The target was the ARID domain of High mobility group B protein 15 from Arabidopsis thaliana. The site considered here comprised a helical surface and adjoining loops, with a mixture of basic, polar and hydrophobic side chains.

Target sequence: VADPRLFMTSLERLHSLLGTKFMVPIIGGRDLDLHKLFVEVTSRGGINKILNERRWKEVTATFVFPPTATNASYVLRKYYFSLLNNYEQIYF

The starting design was an 80-residue helical minibinder: SEKELEKEIKELENEIEDIIDDVADDIDAKGDKKAEKIIDELVKIFEKIKNEELSLKEKKKLLKEVLADLKKLKEALDNQ

On the target, helices contributed N48, L51, N52, W56, S73, Y74, R77, K78 and F81 to the site, and loops contributed R54, T68, T70 and N71. All structures and outcomes came from predictions of the interface, not from measurements. Each candidate carried binder mutations made on the parent sequence, meaning the best design up to that point, and was compared with it. The starting design could not be placed reliably on the target.

The first candidate, A24->D with D25->T, was predicted to impair binding. These mutations moved an acidic group back one position on helix 1 and put a β-branched residue in its place. Neither design had a dependable pose, so contacts could not explain the decline, and the parent sequence was kept.

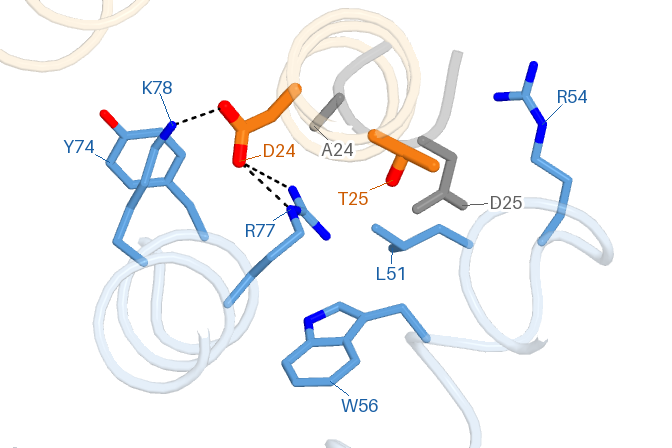
Binder mutations A24->D and D25->T, with old side chains in gray, new ones in orange, and target L51, R54, W56, Y74, R77 and K78 in blue. Throughout, dashed lines are the polar contacts of just the one model drawn; the text goes by what most predictions agree on, which may be fewer bonds.

Combining D25->Y in helix 1 with E47->L in helix 2 left predicted binding about the same. Exchanging these carboxylates for an aromatic and an aliphatic side chain added hydrophobic surface, but the binder's placement remained uncertain. Neither mutation was retained.

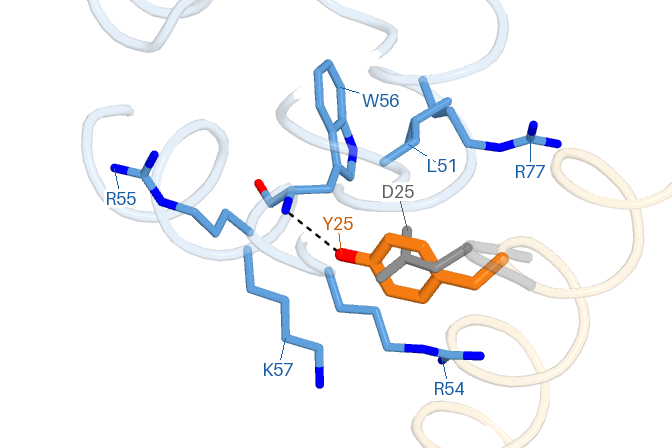
Binder mutation D25->Y with target L51, R54, R55, W56, K57 and R77.

The helix 1 mutations L12->I and D28->F were predicted to improve binding. A defined pose emerged, with binder F28 lying against target Y74, R77, K78 and F81, while binder I12 made no consistent contact. A phenyl ring can pack against both aromatic neighbours and the aliphatic stems of basic residues, which a short, charged aspartate does poorly. F28 was therefore the likelier contributor, although it was not tested alone. This candidate became the parent sequence.

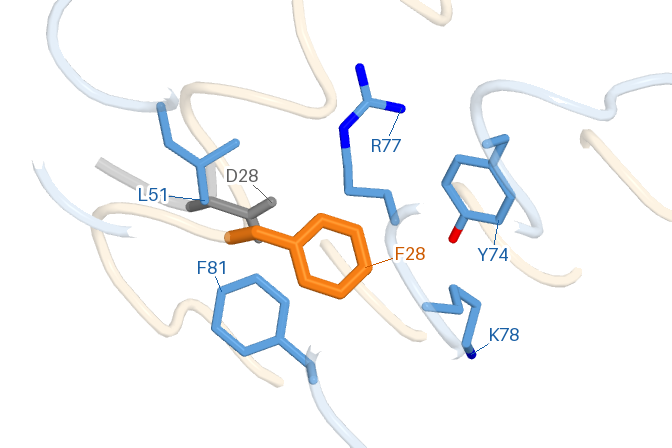
Binder mutation D28->F with target L51, Y74, R77, K78 and F81.

Introducing A24->V in helix 1 and I39->R in helix 2 was predicted to impair binding severely. In the parent sequence, binder A24 had rested against target Y74 and R77, and binder I39 against the same tyrosine. The candidate had no reliable pose and was discarded. Valine may have crowded a close contact, or arginine may have been unwelcome near the target's basic residues.

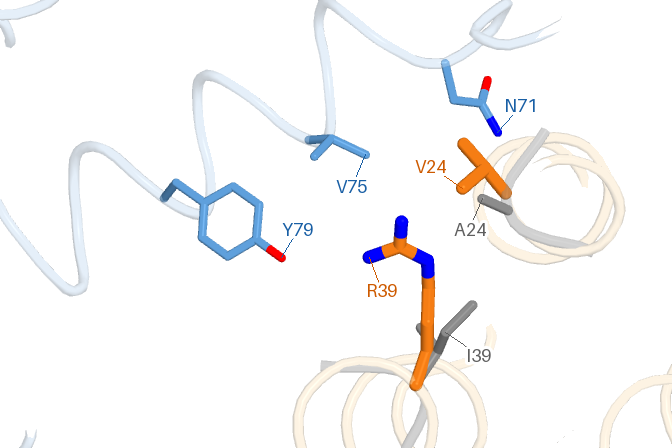
Binder mutations A24->V and I39->R, with the old binder laid onto the new pose, and target N71, V75 and Y79.

With I39->M and D40->V, adjacent in helix 2, the prediction was for impaired binding, and the parent sequence stood. Binder I39 had packed against target Y74, while binder D40 had hydrogen-bonded to that tyrosine and met target K78 through packing and a salt bridge. Valine cannot supply those polar side-chain interactions, a plausible reason why the pose became uncertain, though methionine may also have contributed.

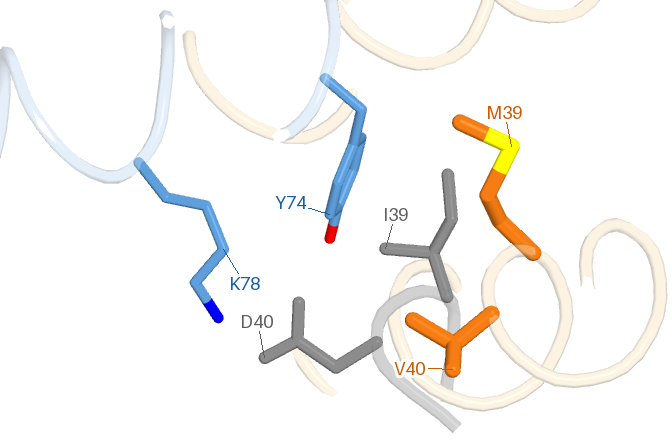
Binder mutations D40->V and I39->M with target Y74 and K78.

Together, K3->A and E17->Q in helix 1 and E52->G in a loop were predicted to improve binding slightly. None of the original residues had engaged the target consistently, and among their replacements only Q17 grazed it, at N71. Elsewhere, binder K50 gained packing against target T70, while binder D21 lost a hydrogen bond to target S73 and a salt bridge to target R77. This mixed exchange did not explain the small gain. All three mutations were carried forward.

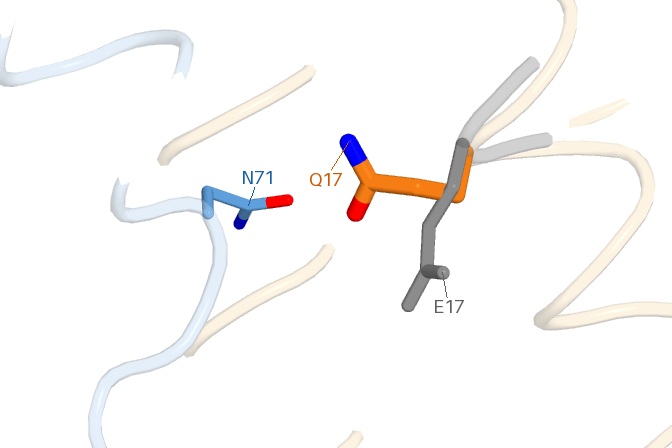
Binder mutation E17->Q with target N71.

The pairing of D25->E in helix 1 with K61->I in helix 3 was predicted to impair binding greatly. Binder D25 had lain against target L51 and R54 and formed a salt bridge with target R77, whereas binder K61 had no persistent partner. No credible pose remained, and the pair was dropped. Because glutamate keeps the charge but adds a methylene, the result suggested that reach mattered at position 25, although an effect of I61 on the binder's fold could not be excluded.

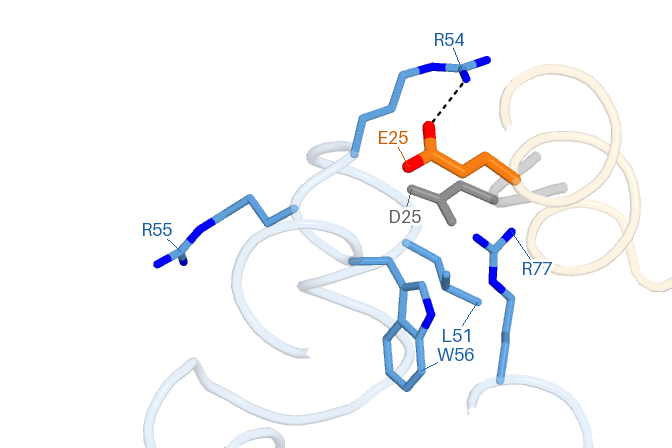
Binder mutation D25->E with target L51, R54, R55, W56 and R77.

Combining F28->V in helix 1 with D40->W and F46->D in helix 2 was predicted to impair binding. Binder V28 still reached target F81 but lost Y74, R77 and K78. Binder W40 packed against target Y74, V75 and K78, giving up the salt bridge to K78, and binder D46 replaced packing against target N71 with a hydrogen bond. Contacts gained elsewhere, including a salt bridge from binder D21 to target R77, apparently did not compensate. The candidate was set aside.

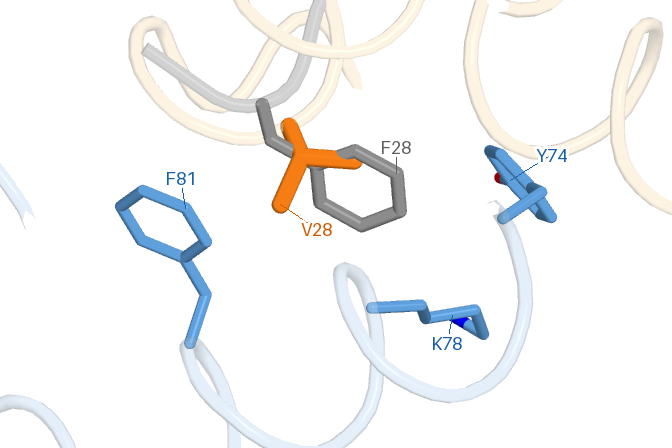
Binder mutation F28->V, with the old binder laid onto the new pose, and target Y74, K78 and F81.

When F28->V was instead paired with I39->V, the mutations were predicted to impair binding sharply. Both shortened binder side chains that had touched target Y74, and the binder could no longer be positioned with confidence. The decline of both V28 candidates was consistent with a need for a broad ring at position 28, though neither isolated that mutation. The parent sequence was unchanged.

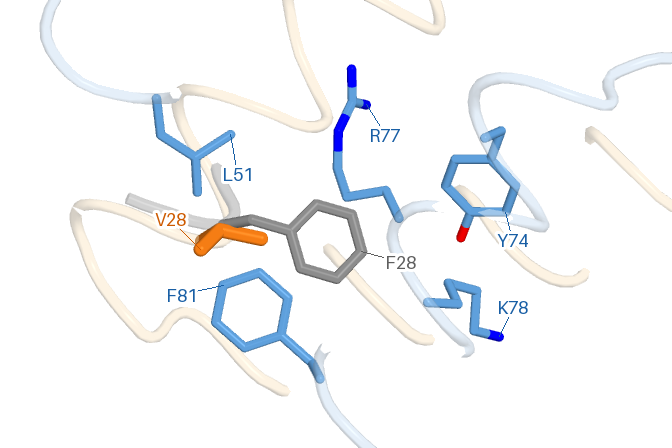
Binder mutation F28->V with target L51, Y74, R77, K78 and F81.

For A29->F in helix 1 with D40->L in helix 2, a large impairment of binding was predicted. Binder A29 had touched target L51, and binder D40 had made a backbone hydrogen bond with target Y74 and a salt bridge with target K78. The pose became indeterminate and the candidate was rejected. Removal of the D40 carboxylate had again accompanied a decline, but a rigid ring at position 29 might also have fitted poorly.

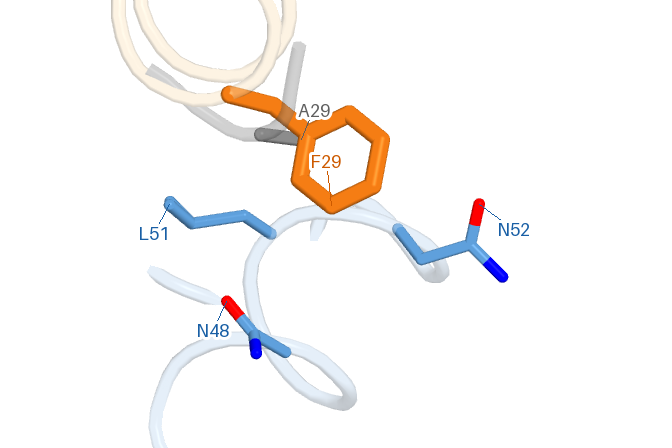
Binder mutation A29->F with target N48, L51 and N52.

The mutations D32->F, in a loop, and E36->K, in helix 2, were predicted to impair binding. Binder position 32 made no lasting contact in either form. Binder E36 had brushed target Y74 and K78, whereas K36 brushed only the tyrosine. Although binder D21 gained a salt bridge to target R77 and binder E47 met target N71, making the binder less negative may have weakened its attraction to this basic surface. Neither mutation was kept.

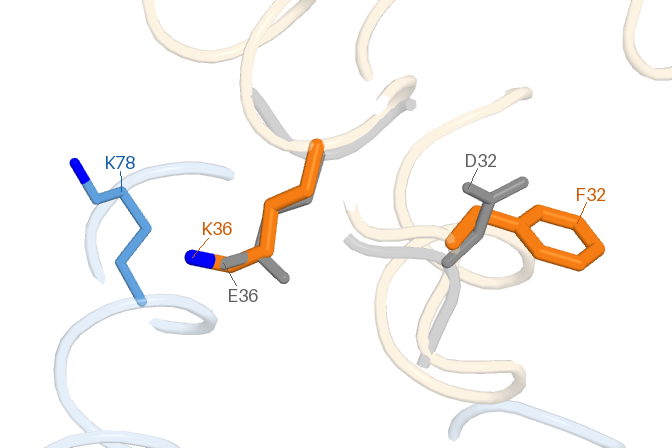
Binder mutations E36->K and D32->F with target K78.

V23->I in helix 1 and I39->A in helix 2 were predicted to improve binding by a small margin. Binder position 23 still had no stable target contact, and A39 preserved packing against target Y74 despite its size. Salt bridges appeared from binder D21 to target R77 and from binder D25 to target R54, while D25 lost contact with target L51 and binder F46 with target N71. A small shift in seating may have favored the charge pairs. Both mutations entered the parent sequence.

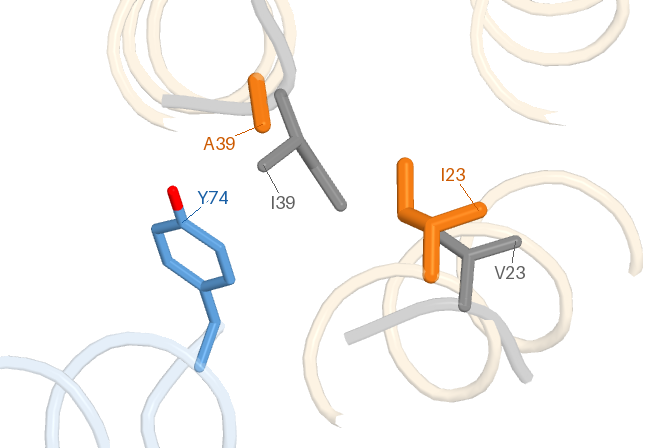
Binder mutations I39->A and V23->I with target Y74.

A29->L with A39->L made no appreciable difference to predicted binding. Binder L29 extended the contact with target L51 to N48 and N52, and binder L39 remained against target Y74. However, binder E36 lost a salt bridge to target K78, and binder D40 lost its packing there and its backbone hydrogen bond with Y74. Gains on helix 1 may have been cancelled by these losses on helix 2. The candidate was not adopted.

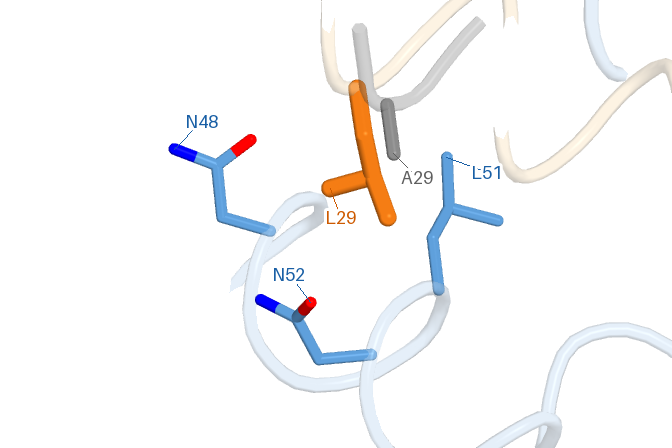
Binder mutation A29->L with target N48, L51 and N52.

After Q17->N in helix 1 and E47->T in helix 2, predicted binding was essentially unchanged. Both original binder residues had only skimmed target T70 and N71. Binder N17 remained marginal, whereas T47 packed against target T70 and hydrogen-bonded to N71. Among other shifts, binder D21 gained a hydrogen bond to target S73 and binder D25 lost its salt bridge to target R54. Contacts seemed to have been redistributed without net benefit, and the parent sequence was retained.

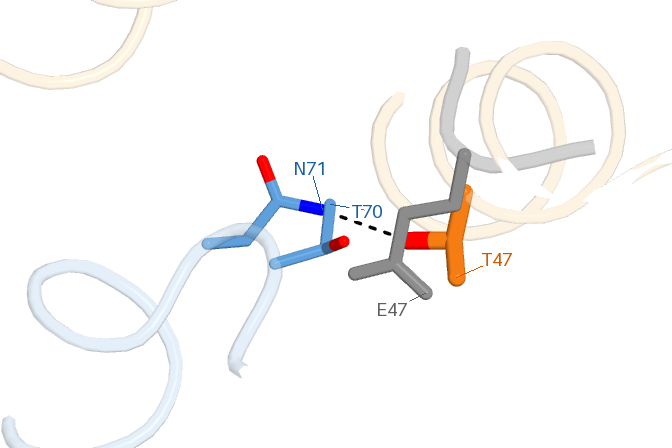
Binder mutation E47->T with target T70 and N71.

A29->L, this time accompanied by I45->R in helix 2, was predicted to improve binding. Binder L29 again reached target N48, L51 and N52, and binder D25 regained packing against L51, although binder D22 lost a salt bridge to target R54. With alanine at binder position 39, the earlier losses around target K78 did not recur. Leucine's wider coverage offered the simplest explanation, since neither I45 nor R45 engaged the target steadily, but an indirect benefit from arginine remained possible. Both mutations were kept.

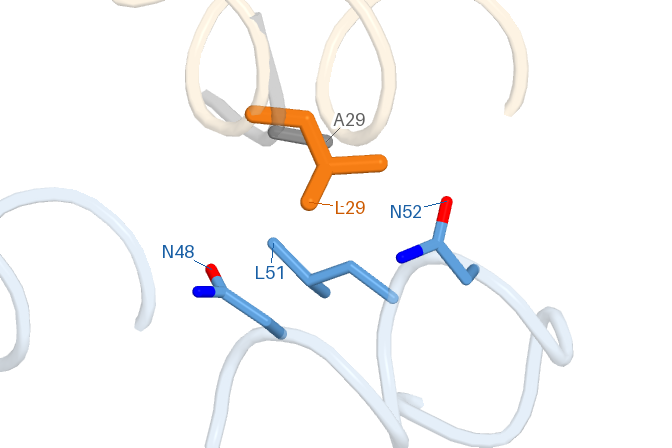
Binder mutation A29->L with target N48, L51 and N52.

The helix 2 pair F46->Q and I49->V was predicted to leave binding much as it was. Binder Q46 preserved packing against target T70 and added a hydrogen bond to N71, while position 49 had no regular partner before or after. Binder K50 gained hydrogen bonds to target T70 and the P67 backbone, but binder V43 lost its backbone hydrogen bond with target N71. Such polar contacts may gain little over hydrogen bonding to water. The pair was not carried forward.

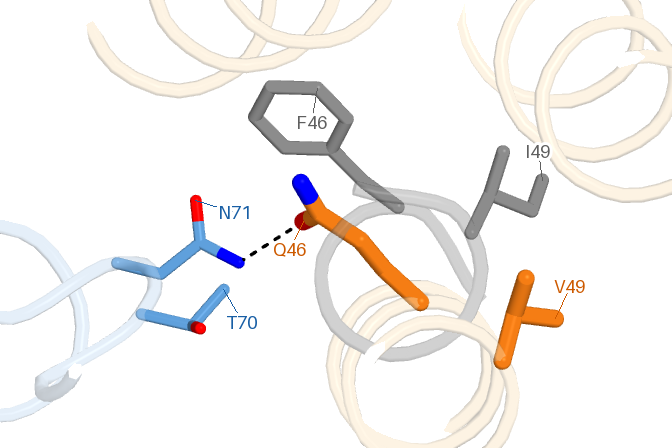
Binder mutations F46->Q and I49->V with target T70 and N71.

E2->N, at the start of helix 1, and S55->P, in the loop preceding helix 3, were predicted to improve binding slightly. Neither binder position held a target contact before or after, so the interface offered no explanation. Proline might have stiffened the loop, but this was conjecture. The candidate became the parent sequence.

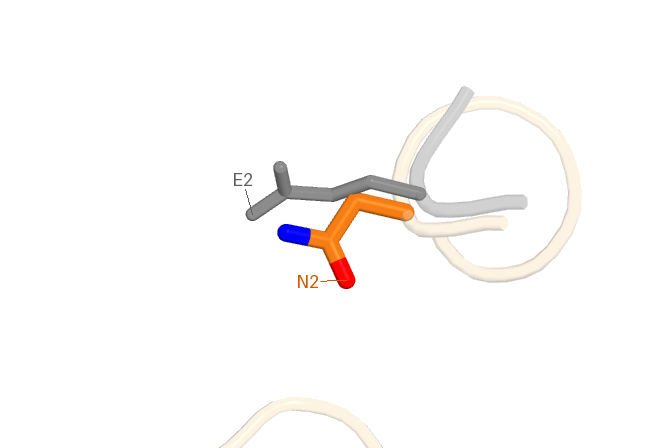
Binder mutation E2->N, with no target residue close enough to be drawn.

The reversion L29->A, together with K57->V in binder helix 3, was predicted to impair binding. Alanine kept contact with target L51 but no longer reached N48 or N52, and binder D25 also lost its packing against L51. Binder position 57 had no sustained contact in either form, and added contacts between binder D40 and target Y74 apparently did not make up the difference. The result supported a role for L29 without isolating it, and the candidate was discarded.

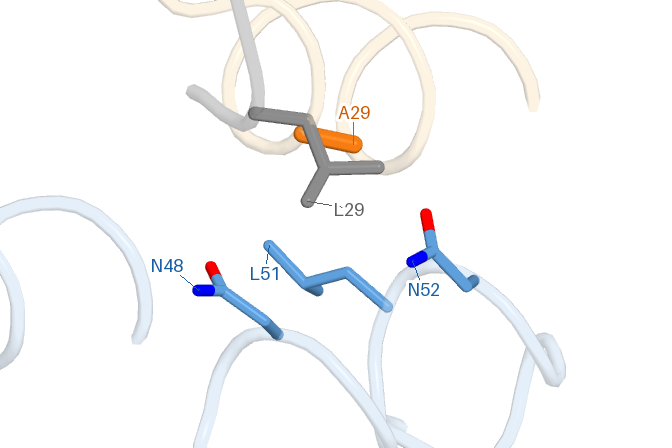
Binder mutation L29->A with target N48, L51 and N52.

The best design overall was thus the candidate that added E2->N and S55->P to the previously retained K3->A, L12->I, E17->Q, V23->I, D28->F, A29->L, I39->A, I45->R and E52->G. Collectively, these mutations were predicted to improve binding greatly over the starting design, and the interface was modelled with confidence.

Final sequence: SNAELEKEIKEIENEIQDIIDDIADDIFLKGDKKAEKIADELVKRFEKIKNGELPLKEKKKLLKEVLADLKKLKEALDNQ

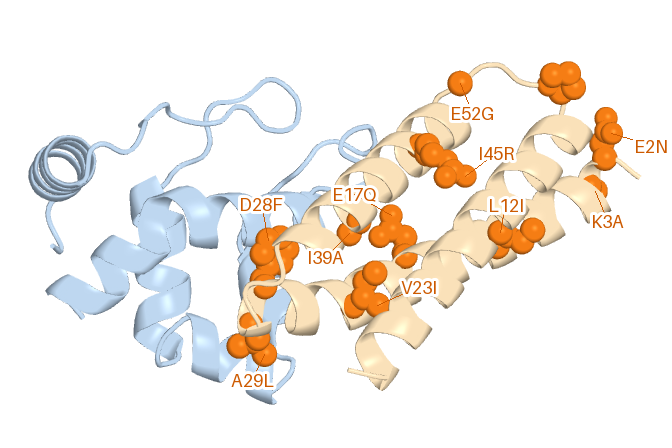
The whole final complex, with the target in pale blue, the binder in pale orange, and side chains that differ from the start as orange spheres.

Against this target, the predictions favored a hydrophobic patch flanked by acidic residues. On the binder, this meant an aromatic ring at position 28 against target Y74, R77, K78 and F81, and a leucine at position 29 against target N48, L51 and N52. Binder I20, A24, A39 and V43 completed the nonpolar packing around target Y74, with alanine sufficient at positions 24 and 39. Carboxylates matched the basic residues: binder D21 and D25 paired with target R77, binder D25 and D26 with target R54, and binder E36 and D40 with target K78. Binder V43, F46 and K50 covered the target loop at T70 and N71, where extra hydrogen bonds brought no clear predicted gain.

The predictions disfavored candidates that shrank binder F28 or L29, lengthened D25 to glutamate, replaced D40 with a hydrophobic residue, enlarged A24, put phenylalanine at position 29, or brought positive charge to position 36 or 39. Because these mutations all came in combinations, each preference remained an inference, with the most consistent support for keeping phenylalanine at position 28, leucine at 29 and aspartate at 40.